# Fitting a minibinder to YbeY

The site on the Bacillota endoribonuclease YbeY poses a mixed chemical problem. Hydrophobic side chains from strands, helices and loops lie among acidic groups and exposed backbone, so a binder must cover greasy surface without stranding polar atoms. The design studied here, a 64-residue minibinder, meets it mainly with its first and third helices.

Target sequence: MPLITAVVPEDLDVRMEWFELLQQVGEEMLDQEGMTGAEVSLLLTNDTHIHELNKKWRGIDAPTDVLSFALREGERILLPAEGQPELLGDVVISVPRAQIQAEKYDHSVERELAFLLTHGILHLLGYDHQTRSDAETMEIRQEAVLSDLGLGRRGRGV

Starting binder: NFFKKFFKKKLKILKRFIKQAGATEEGEEIFKEIAKKEDSVEAFILALLYVQIFRRALKKRKKQ

Predicted complex (target, then binder):
């Protein structure tokens, strides 16, 4: 199981079906990136908590949809414990923000959550989107996973 | 949905970063600060941020 998941606050509006889906998304994303067996910490939360993280770490006084907190710096910094999988870091998703975005873009919430998770995992692995070429690379790699799991955009798979 | 285990795993990672950075005395004060927040989401956020602070410090030392 690649994801170690928590939901905060406990009464956050989440569906049980999302946990198994996101495990599959995480597993396929990691397999594609050559990181089979690694772990990712996933926190599903609200706008309040992600806002606090965004402000405290990035200096941006606004909520956002996803944040990533890597443990690597291009390479492994922390020596792994014997017999333990490598933890890549934390992905933090605002569920209310994802729900609003899914409605706005006419996607399922499942696709939006999967999109944000794959985006977060690629950031944990050192991808960025500072240039158009970097953004295109991330988009291609994300969409490959989403399409393979039946979460792709209609008409994209030709 | 096991936030307590989730949070404890983050604390173990923080402890390992502090040890690797050689910052044991500073670590004592950091863990006291986190403990005041008990097992709250605020404590998790604080632990996560300290991990990132020590990650950056270790990166700078490797590049010297």
């Amino acid at each position: 199981m690649p994801l170690i998941t928590a939901v905060v606050p406990e009464d956050l509006d989440v569906r049980m079906e999302w946990f198994e889906l996101l495990q599959q998304v995480g597993e396929e994303m990691l397999d594609q990136e050559g990181m089979t067996g690694a772990e990712v910490s996933l926190l599903l939360t609200n706008d309040t908590h992600i806002h606090e993280l965004n402000k405290k770490w990035r200096g941006i006084d606004a909520p956002t949809d996803v944040l990533s907190f890597a443990l690597r710096e291009g390479e492994r910094i922390l020596l792994p414990a014997e017999g333990q999988p490598e933890l890549l870091g934390d992905v933090v998703i605002s569920v209310p923000r994802a729900q609003i975005q899914a409605e706005k873009y006419d996607h399922s919430v499942e696709r939006e959550l999967a999109f944000l998770l794959t985006h977060g995992i690629l950031h944990l692995l050192g991808y960025d989107h500072q240039t158009r070429s970097d953004a295109e690379t991330m988009e291609i790699r994300q969409e490959a996973v989403l399409s393979d799991l039946g979460l792709g955009r209609r008409g994209r798979g030709v | 949905n096991f936030f307590k285990k989730f949070f404890k795993k983050k604390l173990k990672i923080l402890k390992r970063f502090i040890k690797q950075a050689g910052a044991t005395e500073e670590g004592e004060e950091i863990f006291k600060e986190i403990a005041k927040k008990e097992d709250s989401v605020e404590a998790f956020i604080l632990a996560l941020l300290y991990v990132q602070i020590f990650r950056r410090a270790l990166k700078k030392r490797k590049k010297q």

Every structure and binding effect below is a computational prediction, with no experiment behind it. Each candidate is built from and compared with the parent, the best design so far. Mutations always refer to the binder.

## 1. F6N+I13W

Binder F6 rests on target strand residues I4, T5, A6, S41, L42 and L43, while I13 meets target L71, L78 and L87. The pair is predicted to be strongly deleterious. W13 keeps those leucines, but N6 covers less of the strands, hydrogen-bonding to S41 and the I4 backbone. These bonds may not repay the lost hydrophobic cover, though tryptophan's bulk could also be responsible.

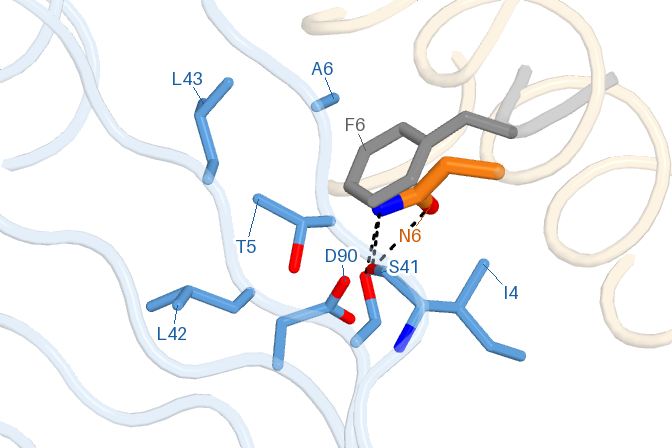
F6N among target I4, T5, A6, S41, L42, L43 and D90, with the old side chain gray, the new one orange and target residues blue. Throughout, dashed lines are the polar contacts of just the one model drawn; the description keeps to bonds found in a majority of the models.

## 2. F6Q+L49K

Glutamine replaces the ring on the strands, and lysine replaces a leucine lying against target K56 and W57. The predicted effect is severely deleterious, and no reliable pose emerges. Both mutations put polar groups into hydrophobic contacts, and the lysine might also repel K56.

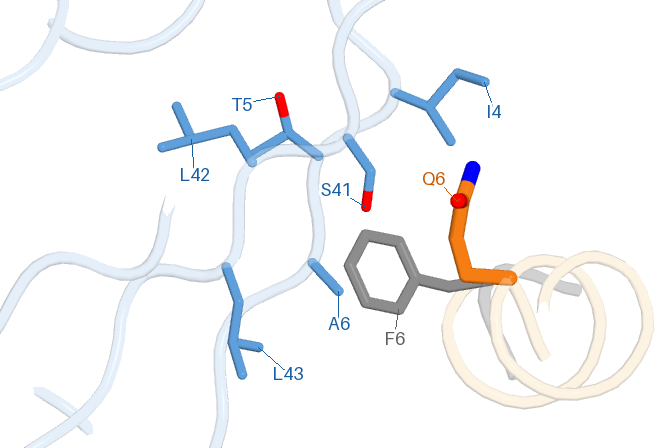
F6Q, overlaid on the parent's pose, with target I4, T5, A6 and S41 to L43.

## 3. F3R+K9I

In helix 1, F3 touches target V8, and K9 lies against target I4 while pairing with E39. This candidate is predicted to be deleterious. R3 keeps V8 and adds a salt bridge to target E10, whereas I9 keeps I4 but cannot pair with E39. The new bridge may be poor compensation for the old bridge and the ring.

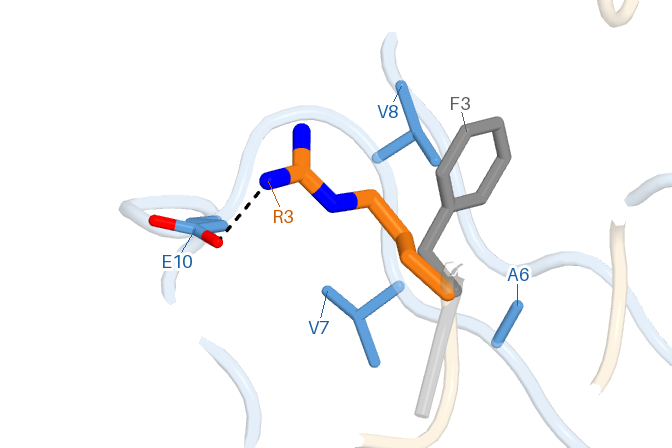
F3R beside target A6, V7, V8 and E10.

## 4. V51A+R55Q+L58E+K59T

These helix 3 positions face a target loop. V51 grazes L71, L58 meets I77, and R55 and K59 form salt bridges with E73. R55 also hydrogen-bonds to the backbone of A70 and R72. The set is predicted to be highly deleterious, leaving the binder's placement uncertain. Removing positive charges and adding a negative one near E73 is a plausible cause.

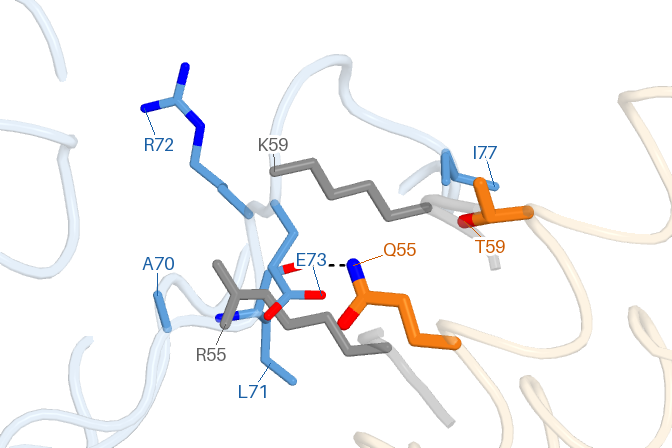
R55Q and K59T with target A70 to E73 and I77.

## 5. F6Y+F17M+V41S+R56L

Besides F6 on the strands, this alters F17 on target L71 and L78, V41 on target V8 and H49, and R56 on target W57. Together they are predicted to be strongly deleterious. Y6 hydrogen-bonds to D90 but loses L43, and binder S41 hydrogen-bonds to H49 but loses V8. M17 retains its partners, while L56 hardly reaches W57. Trading hydrophobic contact for hydrogen bonds may be the problem.

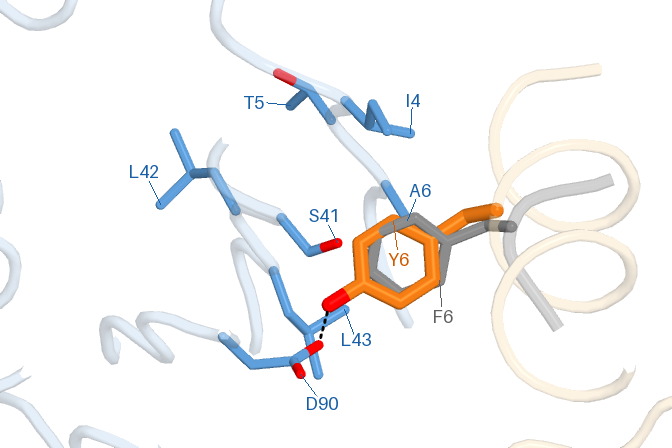
F6Y with target I4, T5, A6, S41 to L43 and D90.

## 6. F6L+I13N+R16P+K62R

F6 covers the strands and I13 the loop leucines. R16 touches target L78 and the L79 backbone, and K62 pairs with target E75. A large deleterious effect is predicted, with no trustworthy pose. Proline probably disrupts helix 1, and asparagine suits a leucine cluster poorly, so this says little about L6 itself.

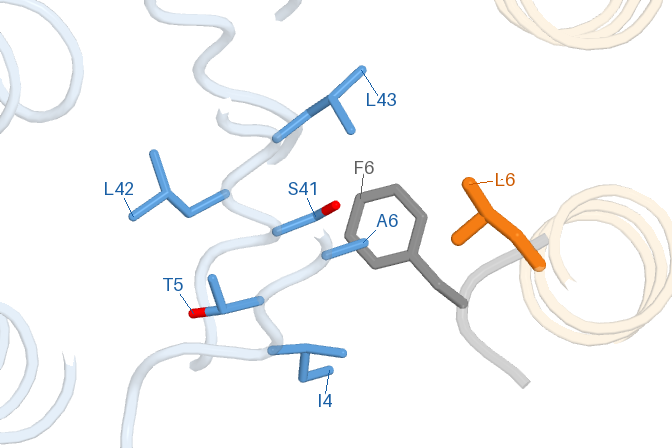
F6L, placed on the parent's pose, with target I4, T5, A6 and S41 to L43.

## 7. F3V+L48Q

F3 sits on target V8, and L48 lies against target F69 and D90. The combination is predicted to be markedly deleterious. V3 only skims the strand, and Q48 keeps F69 but loses D90. A shortened side chain and an amide placed against an aromatic ring could both weaken hydrophobic packing.

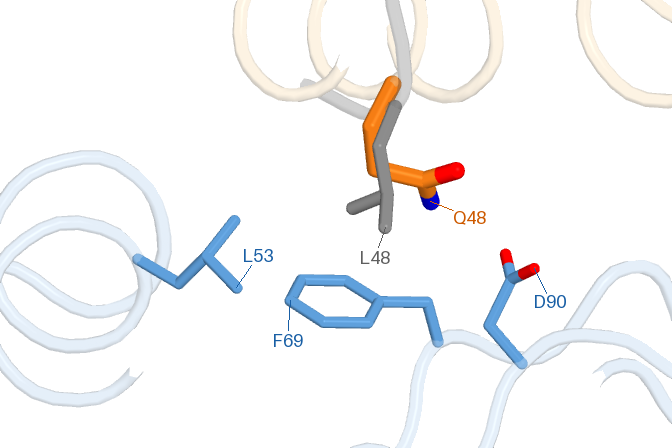
L48Q with target L53, F69 and D90.

## 8. F6W+F17E+I45V+K59R

The original residues contact the target's strands (F6), L71 and L78 (F17), E52 and L53 (I45), and E73 (K59). This candidate is predicted to be severely deleterious. The binder shifts, leaving W6, E17 and R59 without stable contacts and V45 just brushing target V8. An oversized ring or a charge facing leucines could explain the displacement.

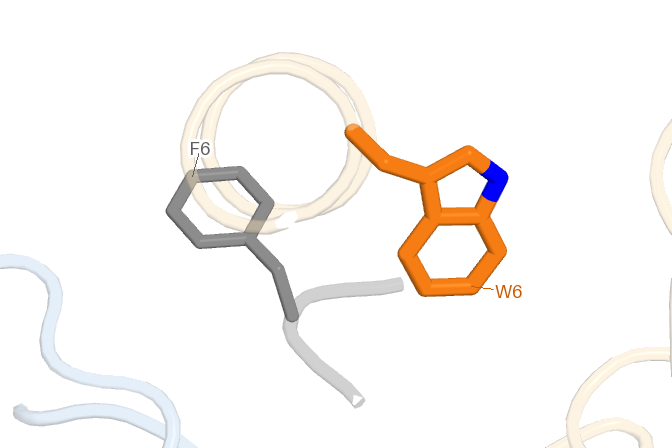
F6W, with the parent laid onto the candidate's pose and no target residue near enough to draw.

## 9. K9I+R16Q+L49F+R55H

K9 pairs with target E39, R16 meets L78 and the L79 backbone, L49 touches K56 and W57, and R55 engages A70 through E73. The prediction is strongly deleterious, and the pose is unresolved. Losing the charge pairing with E39 and E73 may contribute, since isoleucine is uncharged and histidine is short and usually neutral.

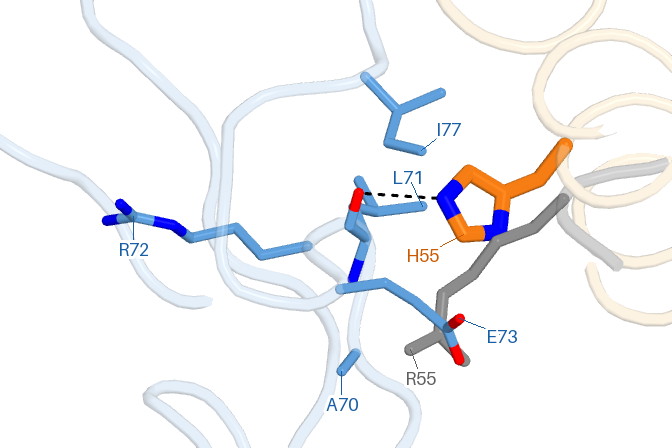
R55H with target A70 to E73 and I77.

## 10. F6M+R16E

Methionine replaces the ring on the strands, and glutamate replaces the arginine at target L78 and L79. The pair is predicted to be beneficial and becomes the parent. M6 keeps most of the strand contacts, and binder F2 gains a backbone hydrogen bond with target T5. E16 still touches L78, although the backbone bonds from binder positions 16 and 20 disappear. Flexible, nonpolar methionine may let helix 1 settle against the strand, but neither mutation is tested alone.

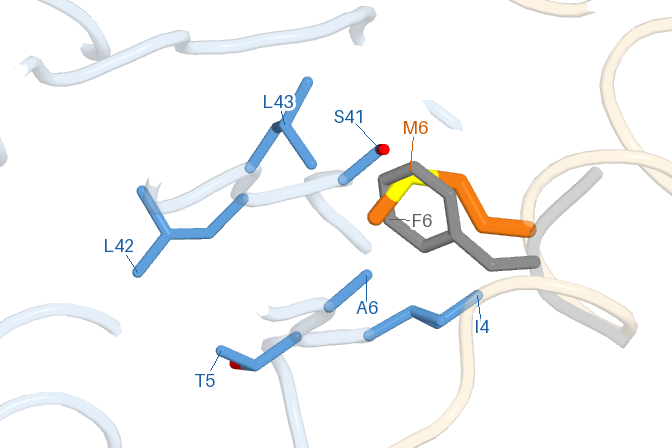
F6M with target I4, T5, A6 and S41 to L43.

## 11. Q20A+R56Y

Q20 now only grazes target I77 and L78, while R56 rests on target W57. These mutations are predicted to be neutral, so the parent stands. A20 barely reaches L78, and Y56 has no lasting contact. Both positions appear peripheral.

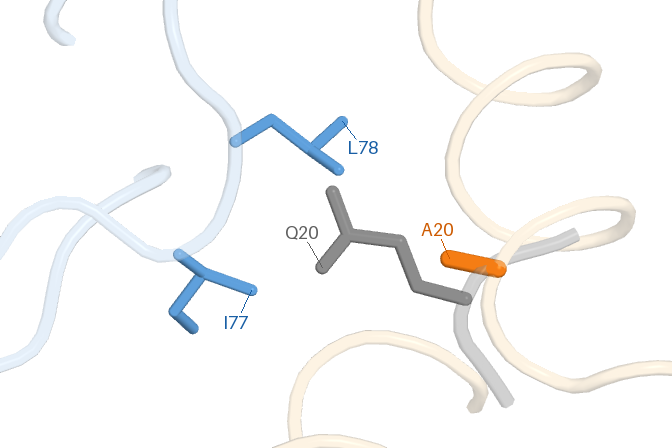
Q20A near target I77 and L78.

## 12. V41I+Q52M

V41 touches target V8 and H49. Q52 lies against target W57 and F69 and hydrogen-bonds to the A70 backbone. A beneficial effect is predicted, and both mutations carry forward. I41 keeps the same partners with a larger side chain, and M52 keeps the aromatic contacts while giving up the hydrogen bond. Fuller nonpolar packing at either site probably outweighs that loss.

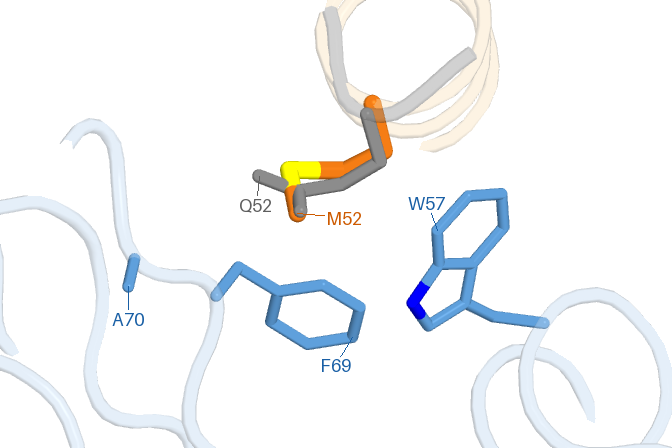
Q52M with target W57, F69 and A70.

## 13. F2A+R55K+L58V+K59I

F2 lightly touches target I4 to A6, and L58 meets target I77. R55 bonds to the loop backbone and, like K59, pairs with E73. The set is predicted to be beneficial and becomes the parent. K55 preserves the backbone bonds and salt bridge, and I59 lies against E73 and I77, while A2 and V58 make only marginal contact. One positive charge may suffice for E73, freeing position 59 for hydrophobic packing.

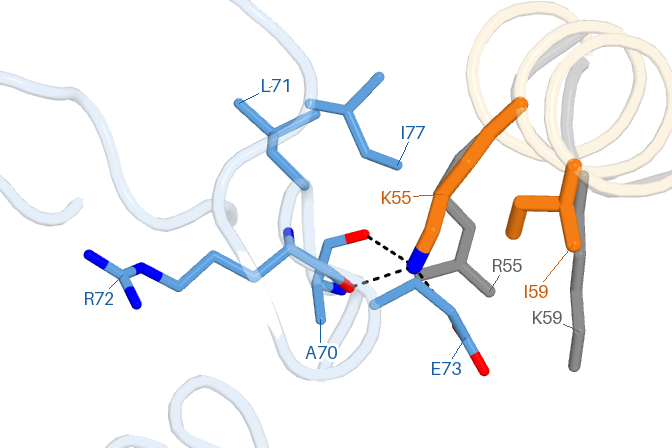
R55K and K59I with target A70 to E73 and I77.

## 14. A2S+I53M

Binder A2 skims target I4 to A6, and binder I53 skims target W57. The predicted effect is neutral, and neither mutation is kept. S2 hydrogen-bonds to the T5 backbone, while M53 remains marginal. An exposed hydrogen bond may gain little over one made with water.

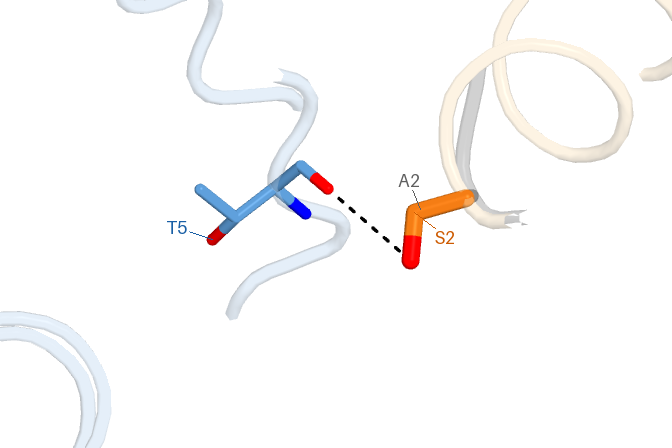
A2S beside target T5.

## 15. K9R+I18V

K9 touches target I4 and pairs with E39, whereas I18 has no persistent target contact. This candidate is predicted to be neutral, leaving the parent in place. R9 keeps both partners and reaches L87, binder I13 loses L78, and V18 stays off the interface. Either basic residue seems to serve E39.

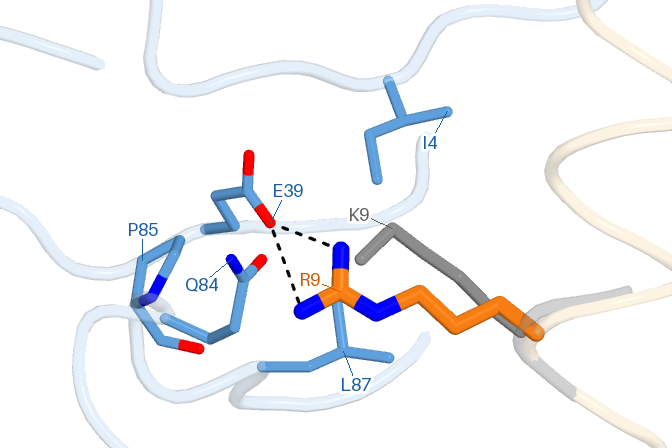
K9R with target I4, E39, Q84, P85 and L87.

## 16. F3Y+E16D

F3 lies on target A6 and V8, and E16 touches target L78. The pair is predicted to be neutral and is not adopted. Y3 and D16 keep the same partners, as might be expected when the ring and the charge are both conserved.

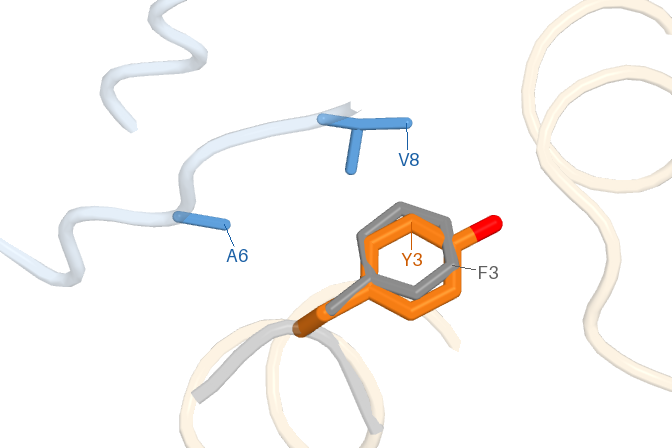
F3Y with target A6 and V8.

## What the predictions favor

Candidate 13 is the best design overall, with a confidently modelled interface and a large predicted improvement over the start. It carries F2A, F6M, R16E, V41I, Q52M, R55K, L58V and K59I.

Final binder: NAFKKMFKKKLKILKEFIKQAGATEEGEEIFKEIAKKEDSIEAFILALLYVMIFKRAVIKRKKQ

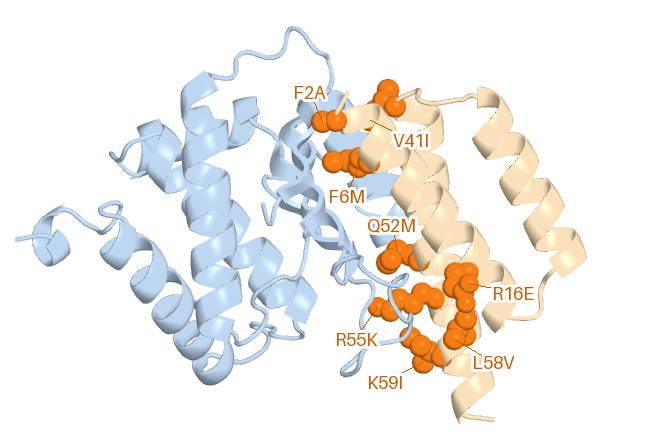
The final complex, with the target pale blue, the binder pale orange and side chains that differ from the start as orange spheres.

Because mutations always come in groups, preferences at single positions are inferences. On helix 1, the predictions favor an aromatic ring at binder position 3 against target V8, methionine at 6 on the strands, and hydrophobic residues at 13 and 17 against target L71 and L78. On helix 3, they favor nonpolar side chains at 41, 44, 45, 48, 49 and 52, covering target V8, L43, H49, L53, W57 and F69, and isoleucine at 59 beside target I77.

The favored designs keep positive charges where the target offers an acid: binder position 9 for E39, 10 for D90, and 55 for E73 and the neighboring backbone. Binder positions 2, 18, 20 and 53 appear tolerant. The predictions argue against polar residues or tryptophan at position 6, proline within helix 1, removing the charge at 9 or 55, and giving up hydrophobic cover merely to add a hydrogen bond.